# Nanobody design against an HPr family phosphocarrier protein

Target, an HPr family phosphocarrier protein from Eubacteriales: MIVKPITFPNHQPLNRTLAAQVVQTASRFDARVMIRRHQKVVNAKSMLGLLSLDADEQNEMFLVCDGADEEAASAAVLPFFEA

Starting nanobody, numbered sequentially along its chain: DVQLVESGGGLVHPGGSLRLSCAASGRTSSISAMGWFRQAPGKDREFVAAILWSGDITYYADSVQGRFTISRDNDKNSVYLQMNSLKPEDTAVYYCAAARELYNVRNEKYYDYWGRGTQVTVSS

Backbone model:
Amino acid sequence: MIVKPITFPNHQPLNRTLAAQVVQTASRFDARVMIRRHQKVVNAKSMLGLLSLDADEQNEMFLVCDGADEEAASAAVLPFFEA
Amino acid sequence: DVQLVESGGGLVHPGGSLRLSCAASGRTSSISAMGWFRQAPGKDREFVAAILWSGDITYYADSVQGRFTISRDNDKNSVYLQMNSLKPEDTAVYYCAAARELYNVRNEKYYDYWGRGTQVTVSS
């Protein structure tokens, strides 16, 4: 399991265009690709999941990849986010 | 310790095509991603496209999606930008850049190495 701390680019939630690119990229991998913030976990392969994320600055956000190709999935999706 | 050299810029009519090349030399094993940025006169430098050094995941600015294609030649440590359906708005100096670590590839602050740029002019 790979866990990486992330923030939104420009401190703004994903717009539809960027979210679609995240979904398209994450969907190329067999691993589960999730974004976790506090107790909320959303599927990064789902437009509805990604668009439900707001600019909550009080909670840390994490990219979570879990599966056989988790390293490749993390490397491909991480470039959409800030460190 | 990484040097980037762009080539292939020039003058082209609207609707035309150009292919930019960026040759990387030096300690290229440290590179995780390469990208293209551009700067028009009087404007901020903006992201165009990026590719992971592994060579199969690409990222594009909305303004070039479907018209530009970034690719990599594994044998030559080179990255290419095929620019089709060129518009006057694409007129800019195009810079090749390389990043050692994978963060937001659209943000120029994460790129460690930069070329000197090549001019692209799209005009009637």

All structures and binding outcomes here are computed by a model, not measured.

## The loops facing target residues E82 and R28

Step 1. The binder's Y110, in CDR3, hydrogen-bonds to the target's E82 and packs against it. What does Y110E do?

Result: The mutation is predicted to destabilize the complex, and the model finds no reliable pose. Glutamate probably fails because it replaces a hydrogen-bond donor with a negative charge facing another.

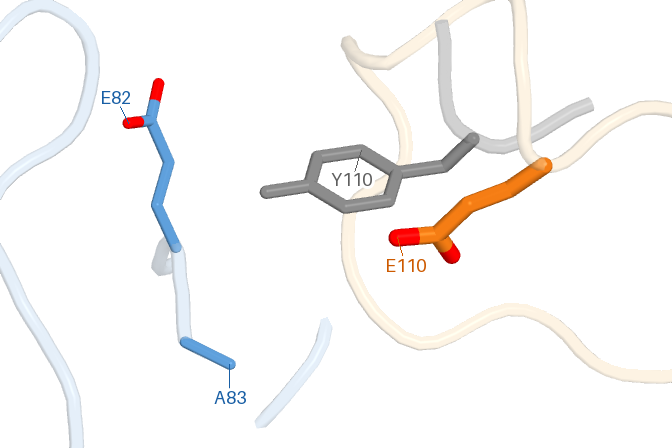
Y110E beside target E82 and A83, with the old side chain gray, the new one orange and target residues blue. In every panel, a dashed line is a polar contact in that particular model; some don't hold up in repeat predictions, and the text doesn't count them.

Step 2. In CDR3, N104 makes a backbone-to-backbone hydrogen bond with target F81, and both bonds to and packs on target E82. How does N104Q fare?

Result: It comes out behind in the prediction, with its placement uncertain. Glutamine keeps the amide, but the extra carbon may carry that group past its partner.

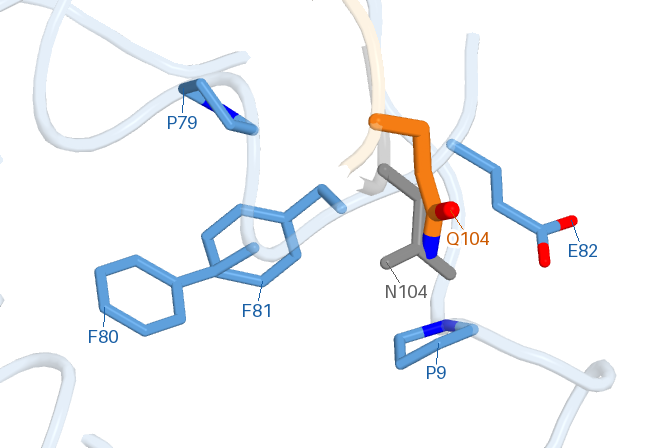
N104Q near target P79, F80, F81 and E82.

Step 3. Y110F keeps the binder's ring against target E82 and removes the hydroxyl. What follows?

Result: The change is predicted to be harmful, and no dependable pose emerges. Since only the hydroxyl differs, its hydrogen bond to E82 likely matters.

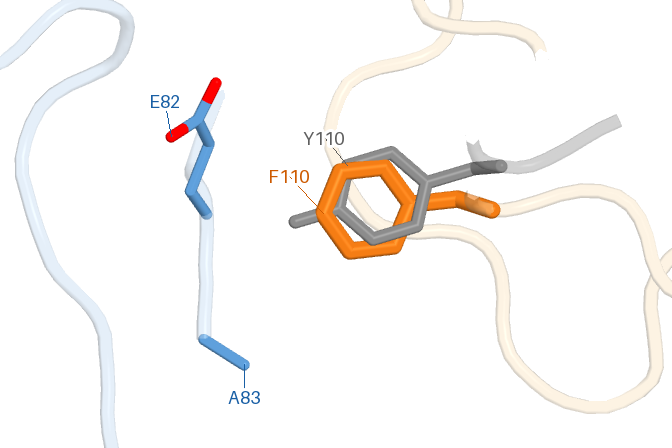
Y110F beside target E82 and A83.

Step 4. D56, in the binder's CDR2, just grazes target R28. What is the effect of D56Q?

Result: The prediction puts it behind, without a settled binding position. Aspartate may attract the positive arginine even with little direct contact, a pull that neutral glutamine would lose.

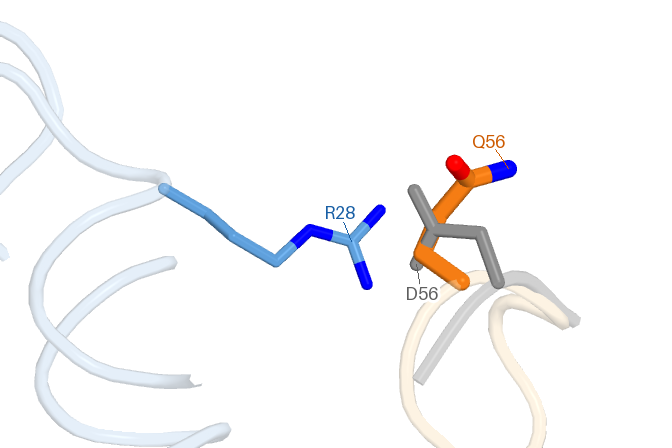
D56Q near target R28, with the variant laid onto the earlier pose.

Step 5. The CDR3 residue N107 also hydrogen-bonds to target E82. What happens with N107A?

Result: This is predicted to be damaging, and the docking becomes uncertain. Alanine's side chain cannot donate a hydrogen bond, which plausibly costs the starting pose some support. The starting design is still the incumbent, the best so far.

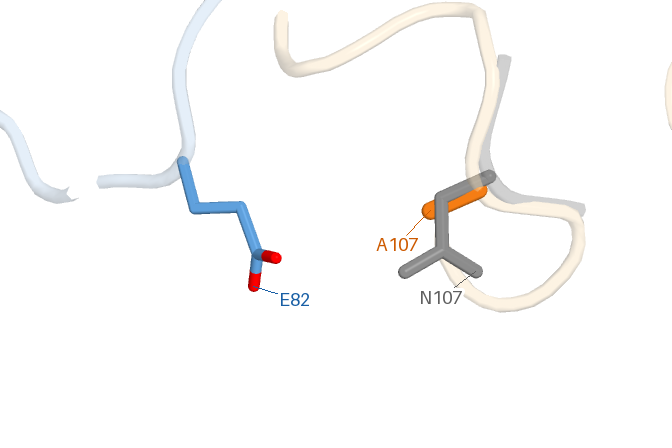
N107A beside target E82.

## CDR1, CDR2 and the surface around target F29

Step 6. Neither S32 in the binder's CDR1 nor G55 in its CDR2 touches the target steadily. What does S32T+G55A do?

Result: The pair is predicted to stabilize the complex and is carried forward as the incumbent. T32 still makes no steady contact, while A55 brushes target R28.

More changes elsewhere. The binder's E101 gains a salt bridge with target K4 and packs on K4 and L78. Meanwhile, binder I57 stops packing on target A76, V105 stops packing on target P79, and N107 loses its bond to target E82. The added methyl groups may reshape the loops and reseat the binder, but neither mutation can be credited alone.

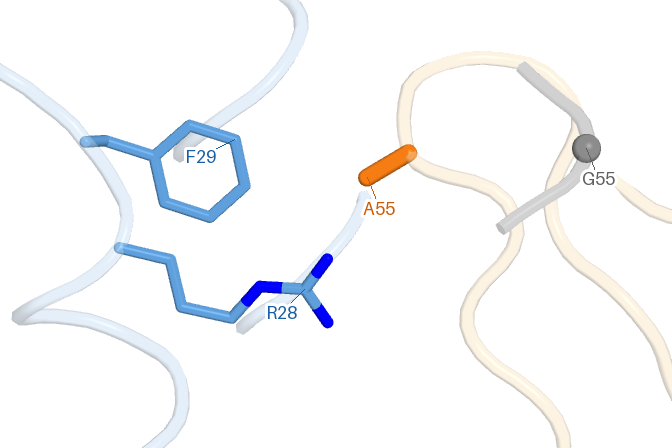
G55A near target R28 and F29, with the old binder laid onto the new pose.

Step 7. In CDR2, I57 packs on target R28 and F29. Nearby, the binder's Y59 packs on target P79 and F80 and hydrogen-bonds to the backbone of A76. How does I57Y+Y59E compare?

Result: It comes out far behind the incumbent in the prediction, with no trustworthy pose. Tyrosine may crowd position 57, and glutamate brings charge to a nonpolar patch. Their effects cannot be separated here.

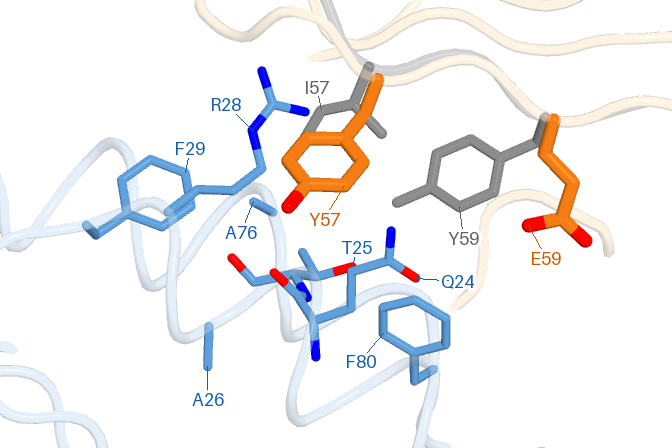
I57Y+Y59E near target R28, F29, A76 and F80, with the variant laid onto the earlier pose.

## Along the target's C-terminal helix and tail

Step 8. The binder's Y103, in CDR3, now packs on target L78, E82 and A83 and hydrogen-bonds to the backbone of P5. Binder V105 pairs backbone to backbone with target P79. What comes of Y103L+V105I?

Result: The combination is predicted to be highly damaging, and the model cannot place it reliably. Leucine lacks both ring and hydroxyl, while the larger isoleucine could disturb the backbone pairing. Either may be responsible.

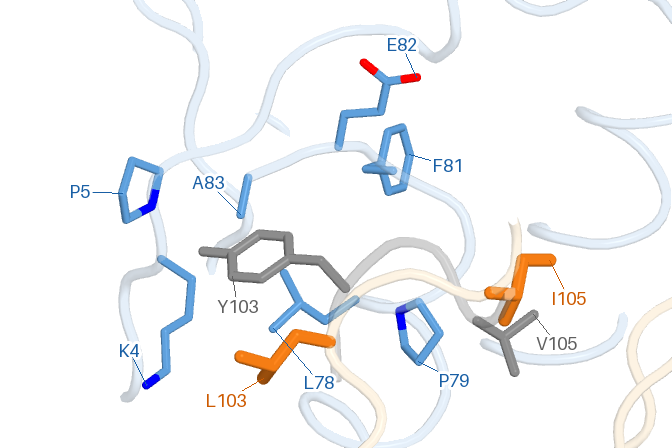
Y103L+V105I among target P5, L78, P79, E82 and A83.

Step 9. Binder A55 lightly touches target R28, and Y59 lies against target A76, P79 and F80. What does A55D+Y59R do?

Result: A large destabilization is predicted, and the pose is unresolved. Aspartate might seem to suit R28, but its effect is not isolated. Arginine at 59 is probably a poor substitute for a ring on nonpolar residues.

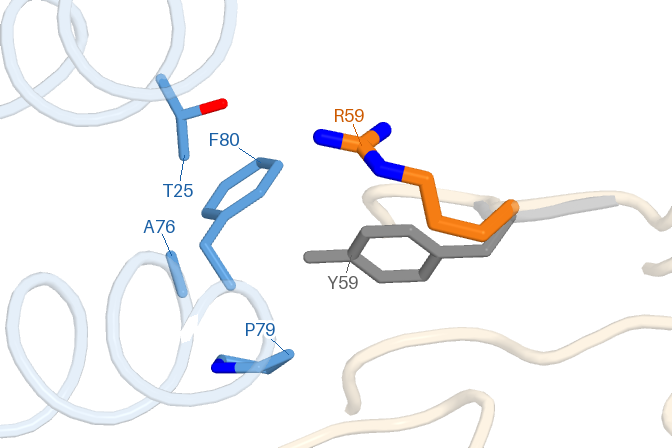
Y59R near target A76, P79 and F80, with the variant laid onto the earlier pose.

Step 10. L102, in CDR3, packs on target P79. How does L102Y fare?

Result: It is predicted to be very harmful, leaving no convincing docked arrangement. The longer, stiffer tyrosine may not fit where leucine meets the helix.

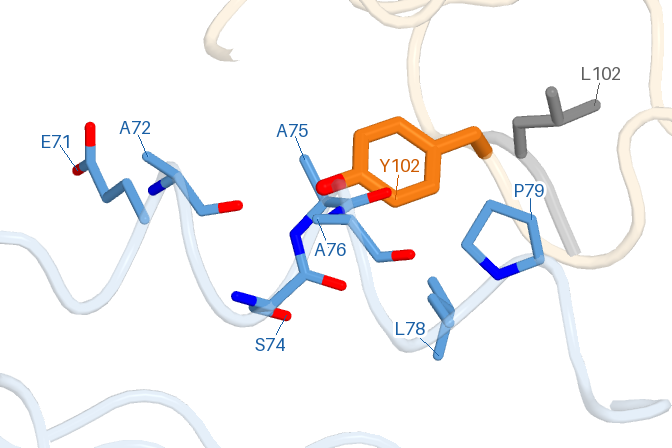
L102Y near target A75, L78 and P79, with the variant laid onto the earlier pose.

Step 11. L52, in CDR2, rests on target A76. What is the effect of L52F?

Result: The variant falls far behind in the prediction, and its position on the target is unclear. The target's small alanines likely let the binder sit close, leaving little room for a phenyl ring.

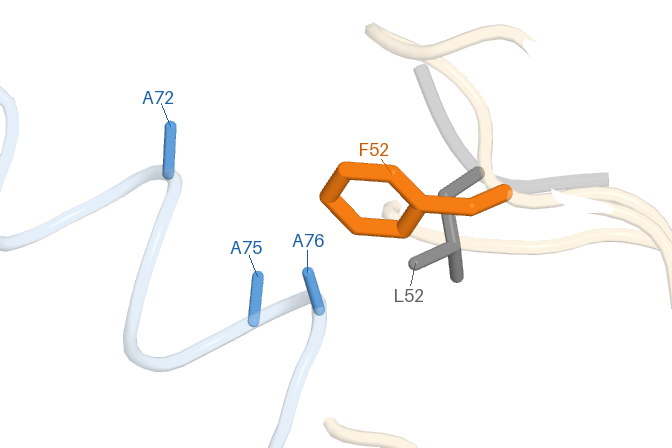
L52F facing target A72, A75 and A76.

Step 12. S54, in CDR2, skims target A72. Binder Y110 now packs on target E82 and A83, with hydrogen bonds to E82 and the A83 backbone. What follows from S54D+Y110L?

Result: Together they are predicted to destabilize the complex greatly, and no firm pose is found. Leucine cannot make tyrosine's side-chain hydrogen bonds, which fits the earlier steps at 110, though the new charge at 54 could also contribute.

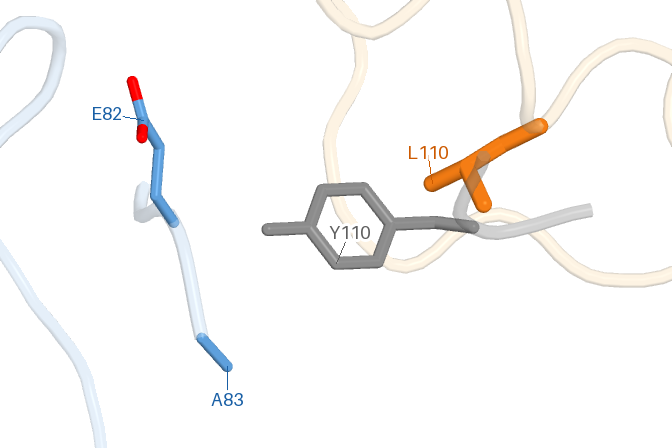
Y110L beside target E82 and A83.

Step 13. Y59D alone alters the binder's contact with target A76, P79 and F80. What happens?

Result: The prediction places it far behind the incumbent, without a reliable pose. Short, charged aspartate probably cannot cover the proline and phenylalanine. This single mutation supports the suspicion that position 59 contributed in steps 7 and 9.

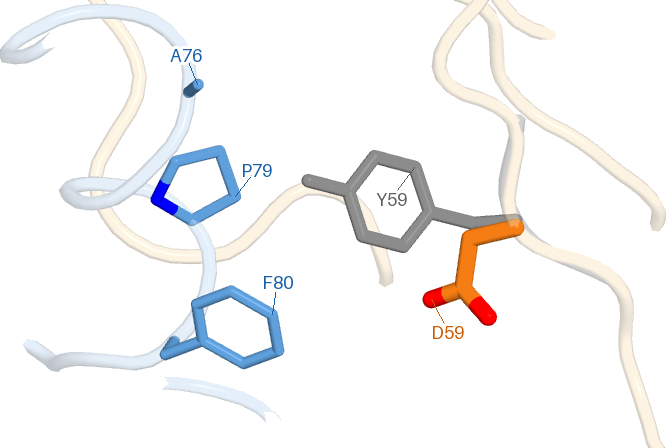
Y59D near target A76, P79 and F80, with the variant laid onto the earlier pose.

## CDR3 and CDR2 around the target's P79

Step 14. R106, in CDR3, hydrogen-bonded to target Q21 in the starting design but has no steady target contact in the incumbent. What does R106H do?

Result: It is predicted to be highly advantageous, and the new incumbent carries S32T+G55A+R106H. H106 makes no steady contact either, so the contacts do not explain the gain. An effect on the loop's shape or charge is possible.

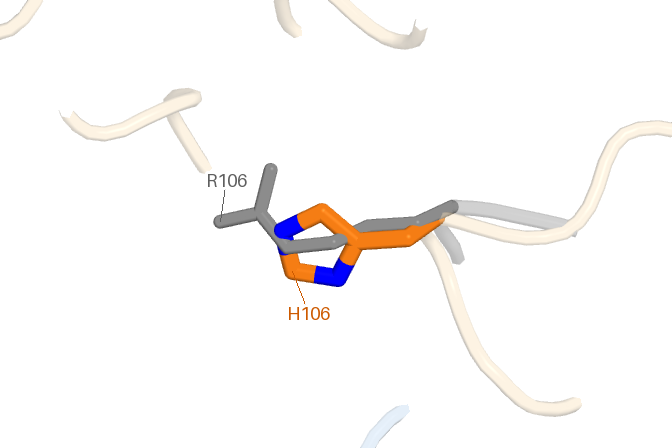
R106H, with no target residue close enough to be drawn.

Step 15. Binder Y103 bonds to the backbone of target P5 and packs on target L78, E82 and A83. How does Y103F compare?

Result: It comes out behind in the prediction. F103 keeps the packing but loses the bond to P5, and binder E101 no longer packs on target K4. The hydroxyl appears to hold this part of CDR3 against the target's first strand.

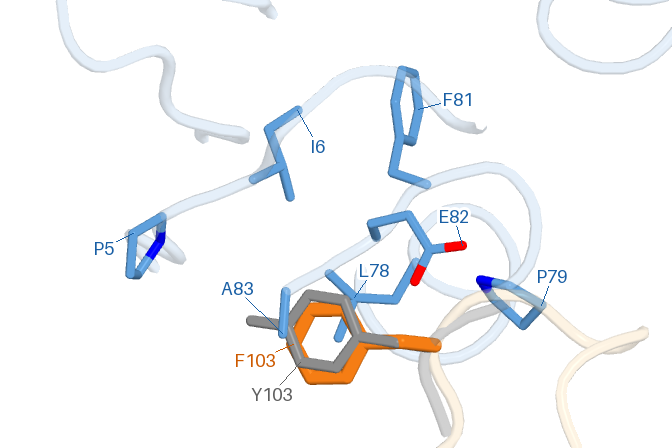
Y103F among target P5, L78, E82 and A83.

Step 16. Y103D puts an acid in place of the same binder tyrosine, which spans target P5, L78, E82 and A83. What is the outcome?

Result: This is predicted to be severely damaging, and the binder has no well-defined placement. Aspartate gives up the ring as well as the hydroxyl and may repel E82, which would explain a larger loss than with phenylalanine.

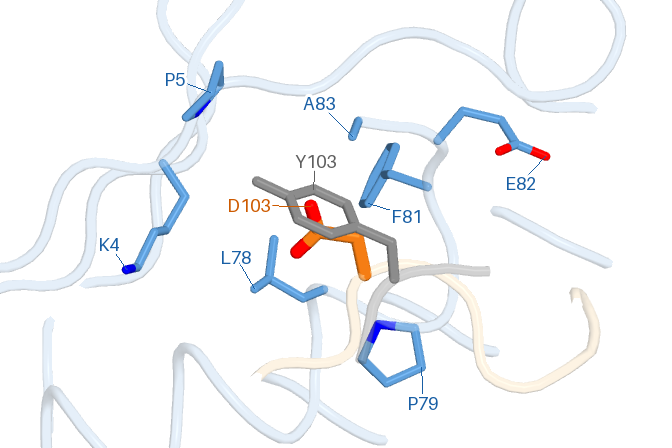
Y103D near target P5, L78, E82 and A83, with the variant laid onto the earlier pose.

Step 17. Binder L52 now packs on target A75 and A76, while Y110 packs on and hydrogen-bonds to target E82 and A83. What does L52F+Y110W do?

Result: The pair comes out far behind in the prediction. F52 touches only A75. W110 keeps a hydrogen bond to E82 and packing on A83, but loses the packing on E82 and the bond to A83's backbone. Binder E101 also stops packing on target K4. Both rings may be too bulky, but L52F already fared badly alone, so tryptophan's share is unknown.

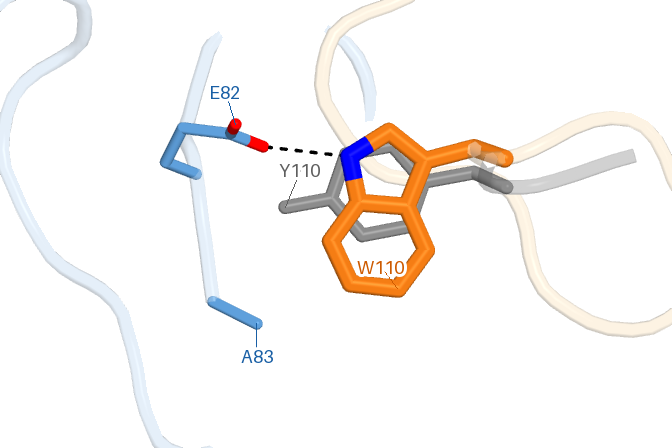
Y110W beside target E82 and A83.

Step 18. Binder Y59 still packs on target P79 and F80 and bonds to the A76 backbone. How does Y59W fare?

Result: The mutation is predicted to be helpful and is kept. W59 packs on P79 and F80 without the hydrogen bond to A76. Given the charged replacements tried earlier, broad aromatic coverage seems to matter more here than that bond.

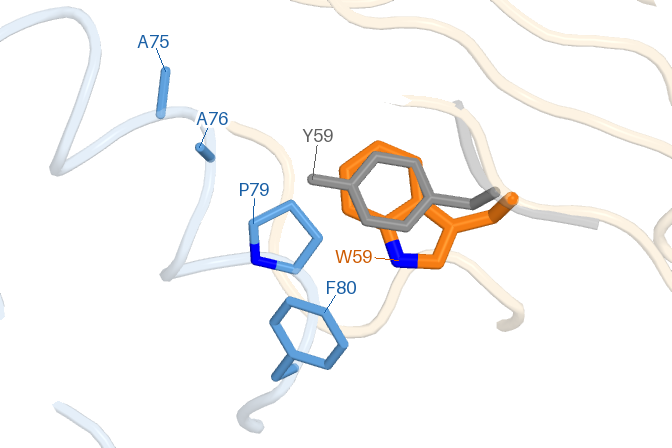
Y59W near target A75, A76, P79 and F80.

## What this target wants from a binder

The best design overall carries S32T+G55A+Y59W+R106H. It comes out far ahead of the start in the prediction, and its interface is modelled with confidence.

Final nanobody: DVQLVESGGGLVHPGGSLRLSCAASGRTSSITAMGWFRQAPGKDREFVAAILWSADITWYADSVQGRFTISRDNDKNSVYLQMNSLKPEDTAVYYCAAARELYNVHNEKYYDYWGRGTQVTVSS

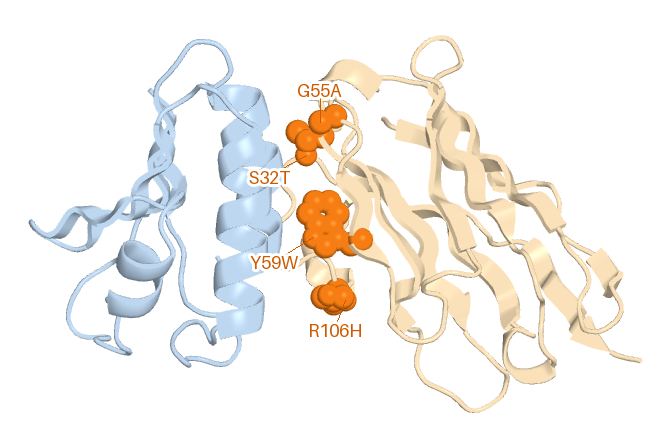
The whole final complex, with the target pale blue, the binder pale orange and the side chains that differ from the start as orange spheres.

On the target's C-terminal helix, the predictions favor a large aromatic at binder position 59 over P79 and F80, with tryptophan the best tried. They favor leucine at 52 against target A75 and A76, and at 102 against target P79.

At the target's tail, they favor tyrosines at binder positions 103 and 110, whose rings pack while their hydroxyls reach the target's P5 backbone and E82, respectively. Asparagine is preferred at 104, beside target E82. The backbones of binder N104 and V105 pair with target F81 and P79.

At the edges, the favored design keeps binder E101 in a salt bridge with target K4, D56 near target R28, and I57 on target R28 and F29. Histidine at 106 and the T32 and A55 pair are favored despite little or no direct contact.

The predictions argue against charge at binder position 59, acids at 103 or 110, removing either of those tyrosines' hydroxyls, and aromatic bulk at 52 or 102.